The target was the quinol monooxygenase YgiN from Flavobacteriaceae, or possibly one domain of it. Its site combined a helical face with neighbouring strands and loops.

Target sequence: MKKTIIAHFNVKEAKTTAFLKITKALVKDSNTEIGCITYRFFKEIDRENNYVIYEKYDNESAIEIHNNSKHFQRFIEAVPALLTKEPIIEIF

Starting 90-residue minibinder: DKEERYERLAEIYEIVRKEESEEELEEAFDIFEELMEENGMSESAREFVKNIRNSKGNFRERKLALLLLLLSMMAALTPGGRIVFKFKND

At the start, the binder's fourth helix lay along target F72, I76, P80, P87 and I89. Its third helix met target Q73, I76 and E77, and its tail paired with the target's last strand. All structures and binding outcomes here were computed, and none was measured. Each mutant was built on the best design so far, called the parent.

The first mutant, A65→I/L68→M, changed two fourth-helix residues: A65 grazed target I76 and P80, and L68 rested on I76 and P87. The prediction was no real gain or loss, and the parent stayed. I65 sat more firmly against the same partners and M68 kept the leucine's, so the closer packing apparently added little.

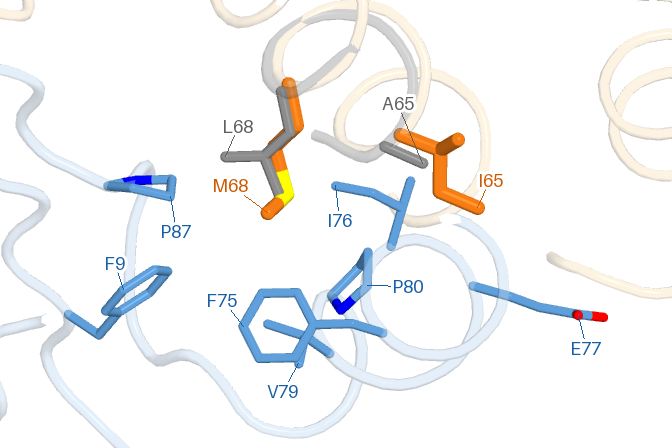
A65→I/L68→M near target I76, P80 and P87, with old side chains gray, new ones orange and target residues blue. Throughout, dashed lines are the polar contacts of just the one model drawn; some don't hold up in repeat predictions, and the text doesn't count them.

R17→K altered a first-helix residue with no lasting target contact. It was predicted to leave the binder about as able to bind, and was not kept. Lysine found no steady partner either, and preserving the charge probably made this a mild change.

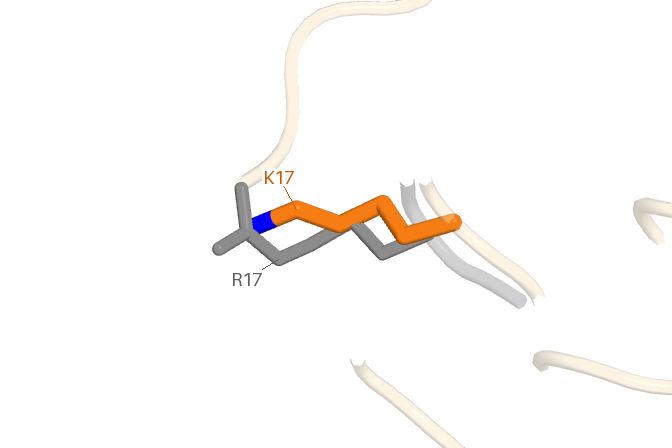
R17→K, with no target residue near enough to draw.

S72→A edited a fourth-helix serine that lay against target F72 and hydrogen-bonded through its backbone to target N67. The modelled interaction gained strength, and this mutant became the parent. Alanine kept both contacts. It may have helped by favoring the helix and removing a hydroxyl from beside an aromatic ring.

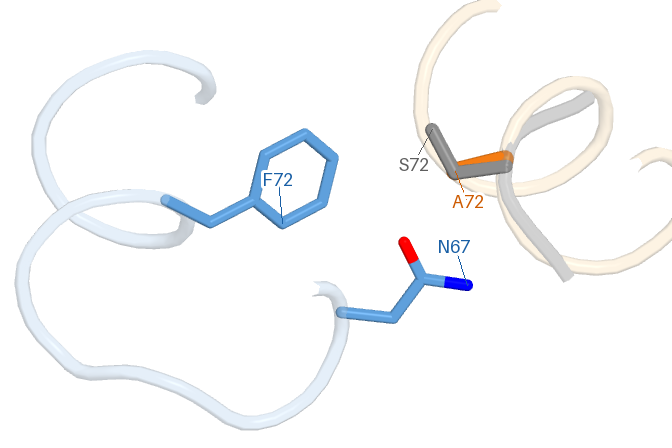
S72→A beside target N67 and F72.

L67→H replaced a fourth-helix leucine that only brushed target E86. The edit was predicted to be detrimental and was dropped. Histidine held no steady contact, and binder K2 lost its packing against target E60. Histidine's weaker helix preference may have contributed.

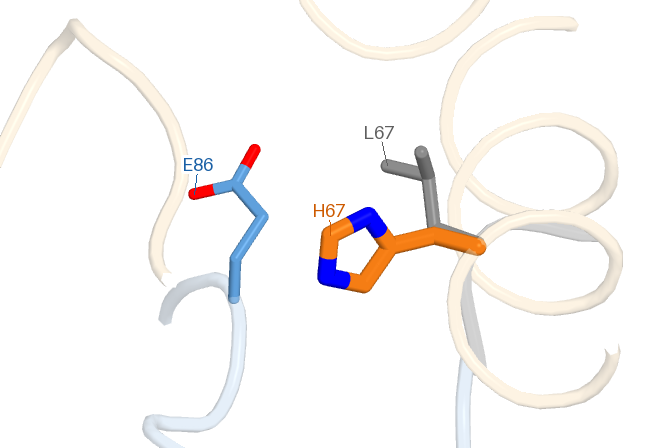
L67→H beside target E86.

S44→N/L68→M changed a third-helix serine that skimmed target Q73 and the leucine on target I76 and P87. Predicted binding moved upward, and both edits were carried forward. N44 hydrogen-bonded to the backbone of target N68, while M68 additionally reached target F75, V79 and P80. Either the longer polar group or the flexible hydrophobic chain could have helped, though methionine had brought no gain alongside A65→I.

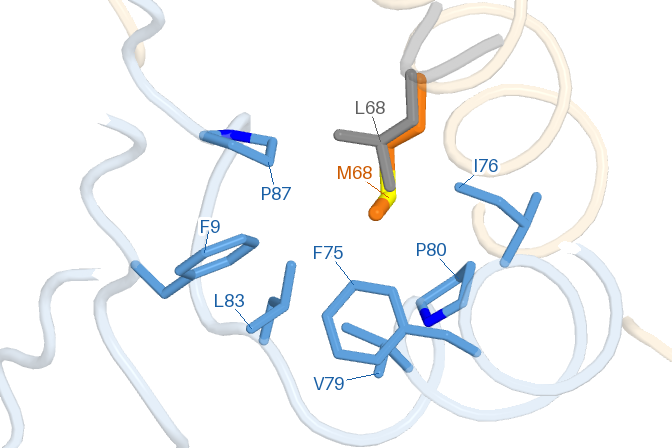
L68→M among target F75, I76, V79, P80 and P87.

L71→K/F87→R replaced a fourth-helix leucine on target I89 and a tail phenylalanine that grazed target E86. The expected effect was stronger binding, and the pair entered the parent. K71 still lay against target I89, adding a salt bridge to E86 and a hydrogen bond to the P87 backbone, while R87 had no steady partner. Lysine's nonpolar stem and charged tip seemed to suit this spot, but neither edit was isolated.

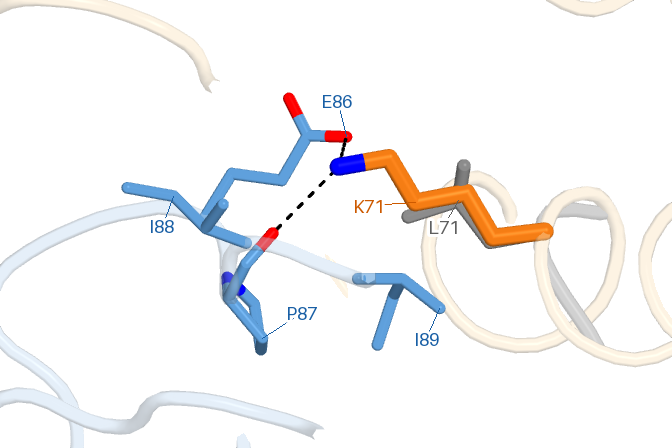
L71→K beside target E86, P87, I88 and I89.

A72→P/I83→A changed the alanine against target N67 and F72, and a tail isoleucine lightly touching target I91 and F92. This mutant was predicted to bind far worse and was dropped. P72 retained the alanine's contacts and A83 had none, while binder K2 lost its salt bridge to target E60. Proline lacks a backbone amide hydrogen and plausibly disturbed the helix.

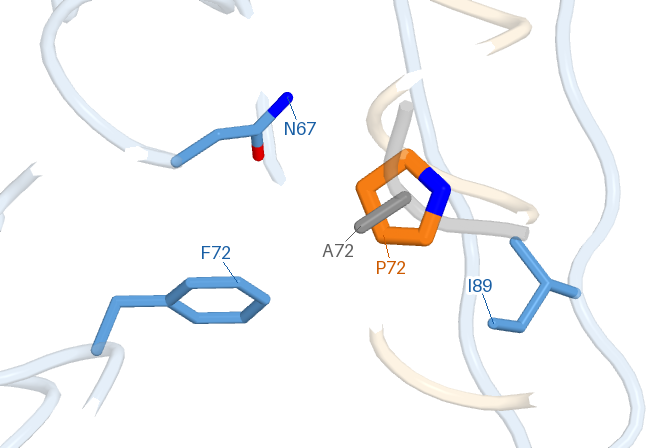
A72→P beside target N67, F72 and I89.

E61→P/A72→V/R87→Q edited a fourth-helix glutamate on target P80 and A81, the alanine on target F72, and the unengaged tail arginine. The binder was predicted to be far less able to bind, so the parent stood. P61 lost target P80, V72 added packing against target N67, and Q87 stayed free. Proline and branched valine both suit helices poorly, although any of the three edits could have contributed.

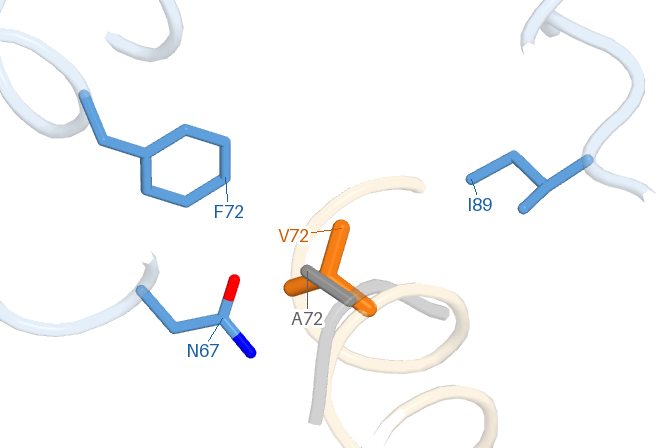
A72→V beside target N67, F72 and I89.

A45→L/A72→L enlarged a third-helix alanine that brushed target N68 and the alanine facing target N67 and F72. The modelled interaction lost strength, and neither edit was kept. L45 made only glancing contacts. L72 reached target I89, but binder M68 lost target L83 and binder T78 lost target I91, suggesting that the added bulk shifted the helix.

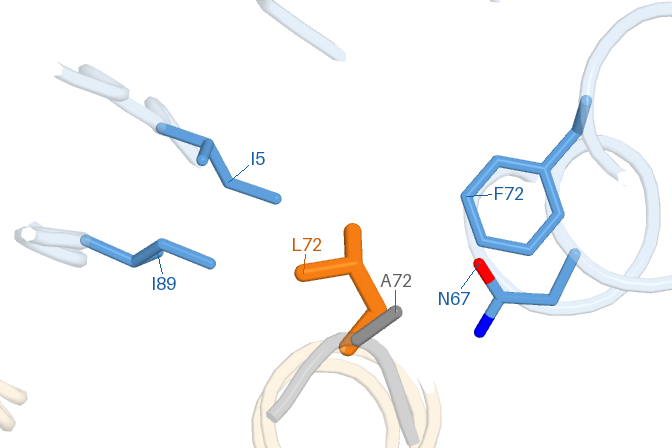
A72→L among target I5, N67, F72 and I89.

F85→Y/R87→H changed the tail, where F85 grazed target E90 and R87 had no regular partner. The pair was predicted to be roughly neutral and was not adopted. Neither new residue engaged the target. Binder G81 and R82 gained backbone hydrogen bonds with target I91, to no evident benefit.

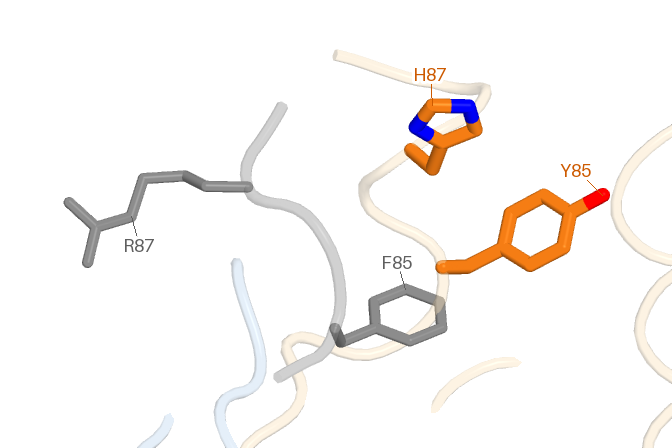
F85→Y/R87→H, with the old binder laid onto the new pose and no target residue within drawing range.

R87→A trimmed the same unengaged arginine on its own. Predicted binding moved downward, and arginine stayed. Alanine also made no steady contact, while binder N44 lost its bond to the target N68 backbone and binder M68 left target L83. Local contacts did not explain the result, though a longer-range charge effect was possible.

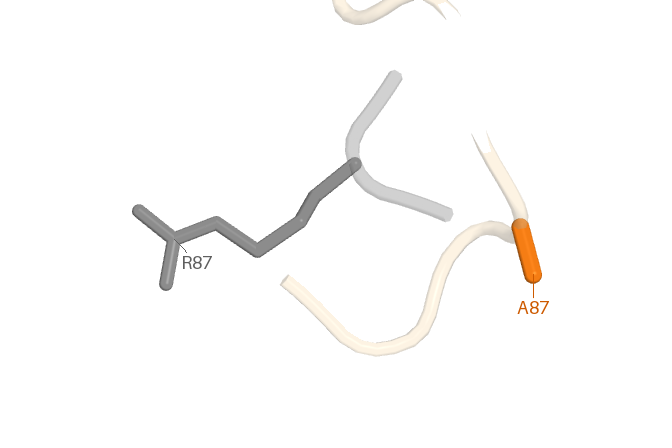
R87→A, with the old binder overlaid on the new pose and no target residue close enough to show.

T78→S/I83→V changed two loop residues: T78 rested on target I91 and bonded through its backbone to target K3, and I83 skimmed target I91 and F92. Binding was expected to be neither stronger nor weaker, and the parent remained. S78 preserved both contacts, so the threonine methyl seemed dispensable. V83 had no lasting contact.

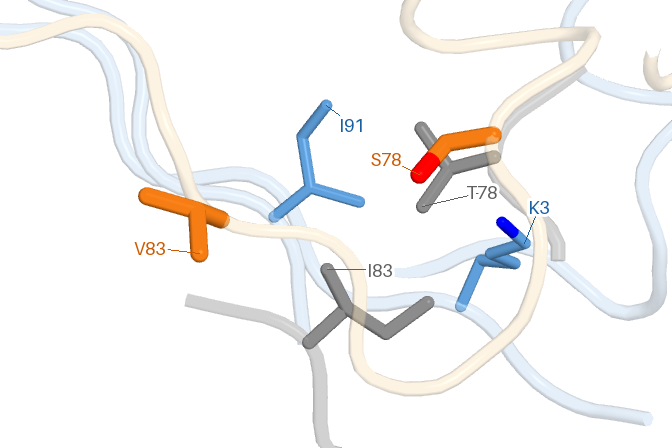
T78→S/I83→V near target K3 and I91.

L64→V/A65→M/L67→I reworked the fourth helix, where L64 lay on target P80, L83 and E86, A65 grazed target I76 and P80, and L67 met target E86. Predicted binding was far worse, and the mutant was discarded. V64 lost target L83, M65 pressed on target I76, E77 and P80, and I67 kept target E86. Crowding at 65 or two more beta-branched residues in the helix might have been responsible.

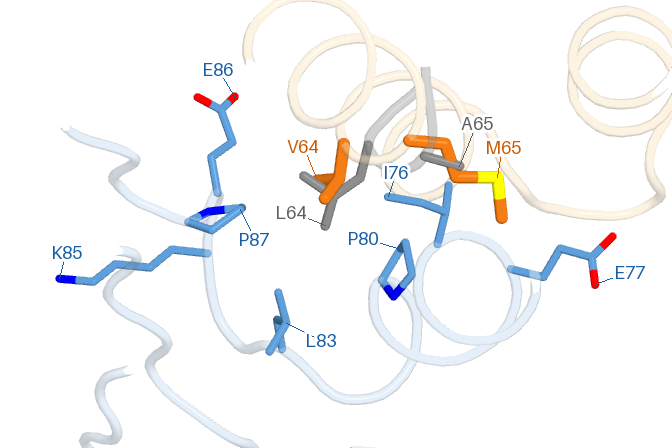
L64→V/A65→M near target I76, E77, P80, L83 and E86.

E61→V replaced only the glutamate lying on target P80 and A81. It was predicted to leave the binder less able to bind and was set aside. Valine kept target A81 but lost P80, as proline had, which suggested that glutamate's reach or helix preference mattered.

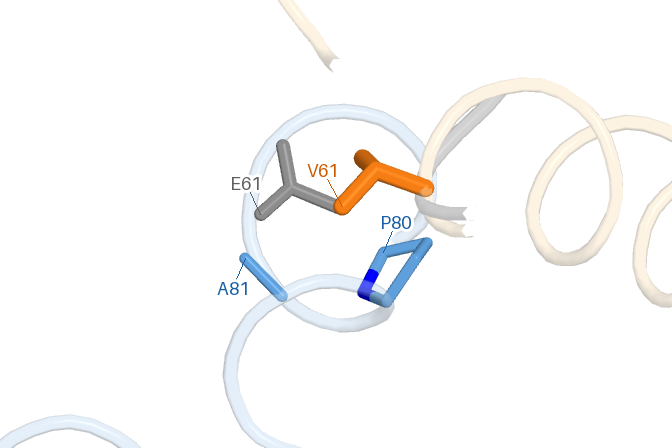
E61→V beside target P80 and A81.

A65→N/G81→V changed the alanine just touching target I76 and P80, and a loop glycine that brushed target M1. The modelled interaction lost a great deal of strength, and the parent was retained. N65 settled against target I76, V81 still only grazed target M1, and binder L64 and M68 both lost target L83. A polar amide on a hydrophobic patch or a stiffer loop could have caused the loss.

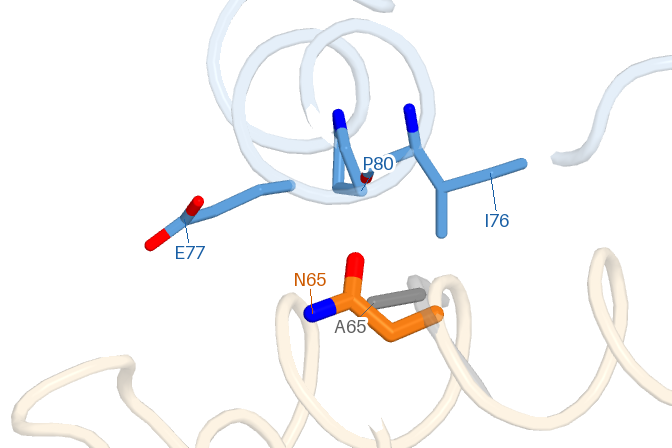
A65→N beside target I76, E77 and P80.

R60→T/K71→A/T78→S altered three contacts. Fourth-helix R60 bonded to the backbones of target P80, L83 and T84, close to the like-charged K12. Binder K71 engaged target E86, P87 and I89, and binder T78 met target K3 and I91. The set was predicted to be about neutral and was not kept. T60 lost contact, A71 kept only target I89, and S78 only target K3. Relief of repulsion and a new salt bridge from binder R17 to target E86 may have offset the lost bonds.

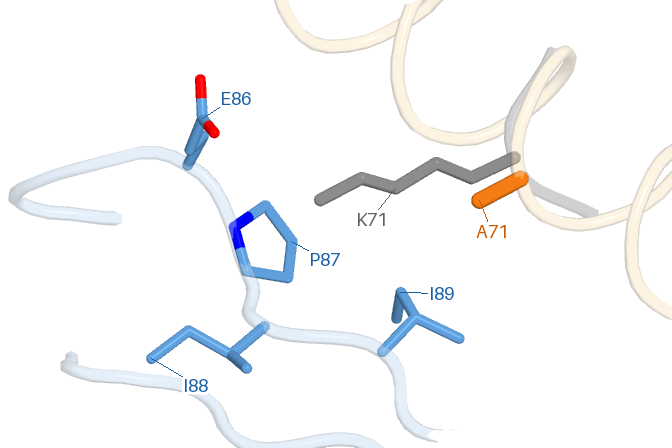
K71→A beside target E86, P87, I88 and I89.

N51→K/L64→I/F85→L changed a third-helix asparagine grazing target E77, the leucine on target P80, L83 and E86, and the tail residue brushing target E90. Predicted binding moved upward, and all three edits were kept. K51 packed against target E77 and formed a salt bridge with it, I64 traded target L83 for K85, and L85 had no steady partner. Binder R17 also paired with target E86. Better charge matching was a plausible reason, though no edit was tested alone.

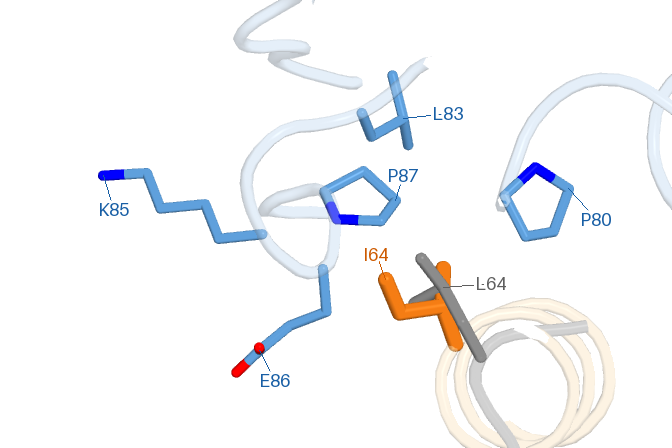
L64→I among target P80, L83, K85, E86 and P87.

That mutant was the best design overall and was predicted to bind far better than the start, with a confidently modelled interface. It carried S44→N/N51→K/L64→I/L68→M/L71→K/S72→A/F85→L/F87→R.

Final sequence: DKEERYERLAEIYEIVRKEESEEELEEAFDIFEELMEENGMSENAREFVKKIRNSKGNFRERKIALLMLLKAMMAALTPGGRIVLKRKND

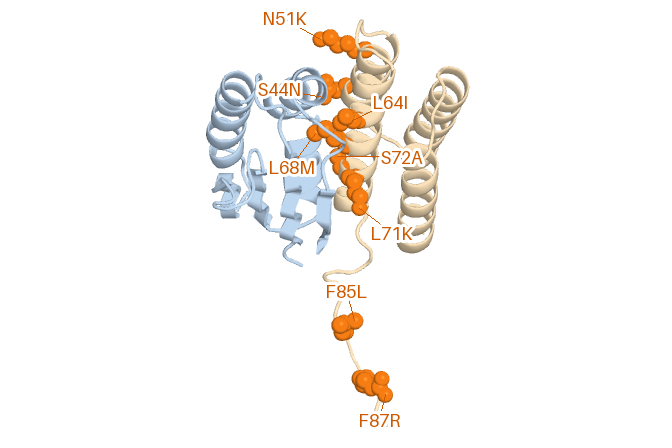
The final complex, with the target pale blue, the binder pale orange and side chains that differ from the start as orange spheres.

Against this target, the predictions favored an intact fourth helix with a largely hydrophobic face: isoleucine or leucine at 64 against target P80, methionine at 68 over target F75, I76 and P87, and alanine at 72 against target F72. That alanine was the only gain traced to a single edit. Binder F48 and A75 also carried the interface but were never varied.

Around this core, the favored designs placed asparagine at 44 to bond with target N68, lysine at 51 against target E77, and a positive residue near target E86, supplied from position 17 or 71. The predictions also preferred glutamate to valine at binder 61, and arginine to alanine at binder 87 despite its lack of contact. They argued against histidine at binder 67 and, less certainly because the edits came in groups, against proline in the fourth helix, anything bulkier than alanine at 72, and methionine or asparagine at 65.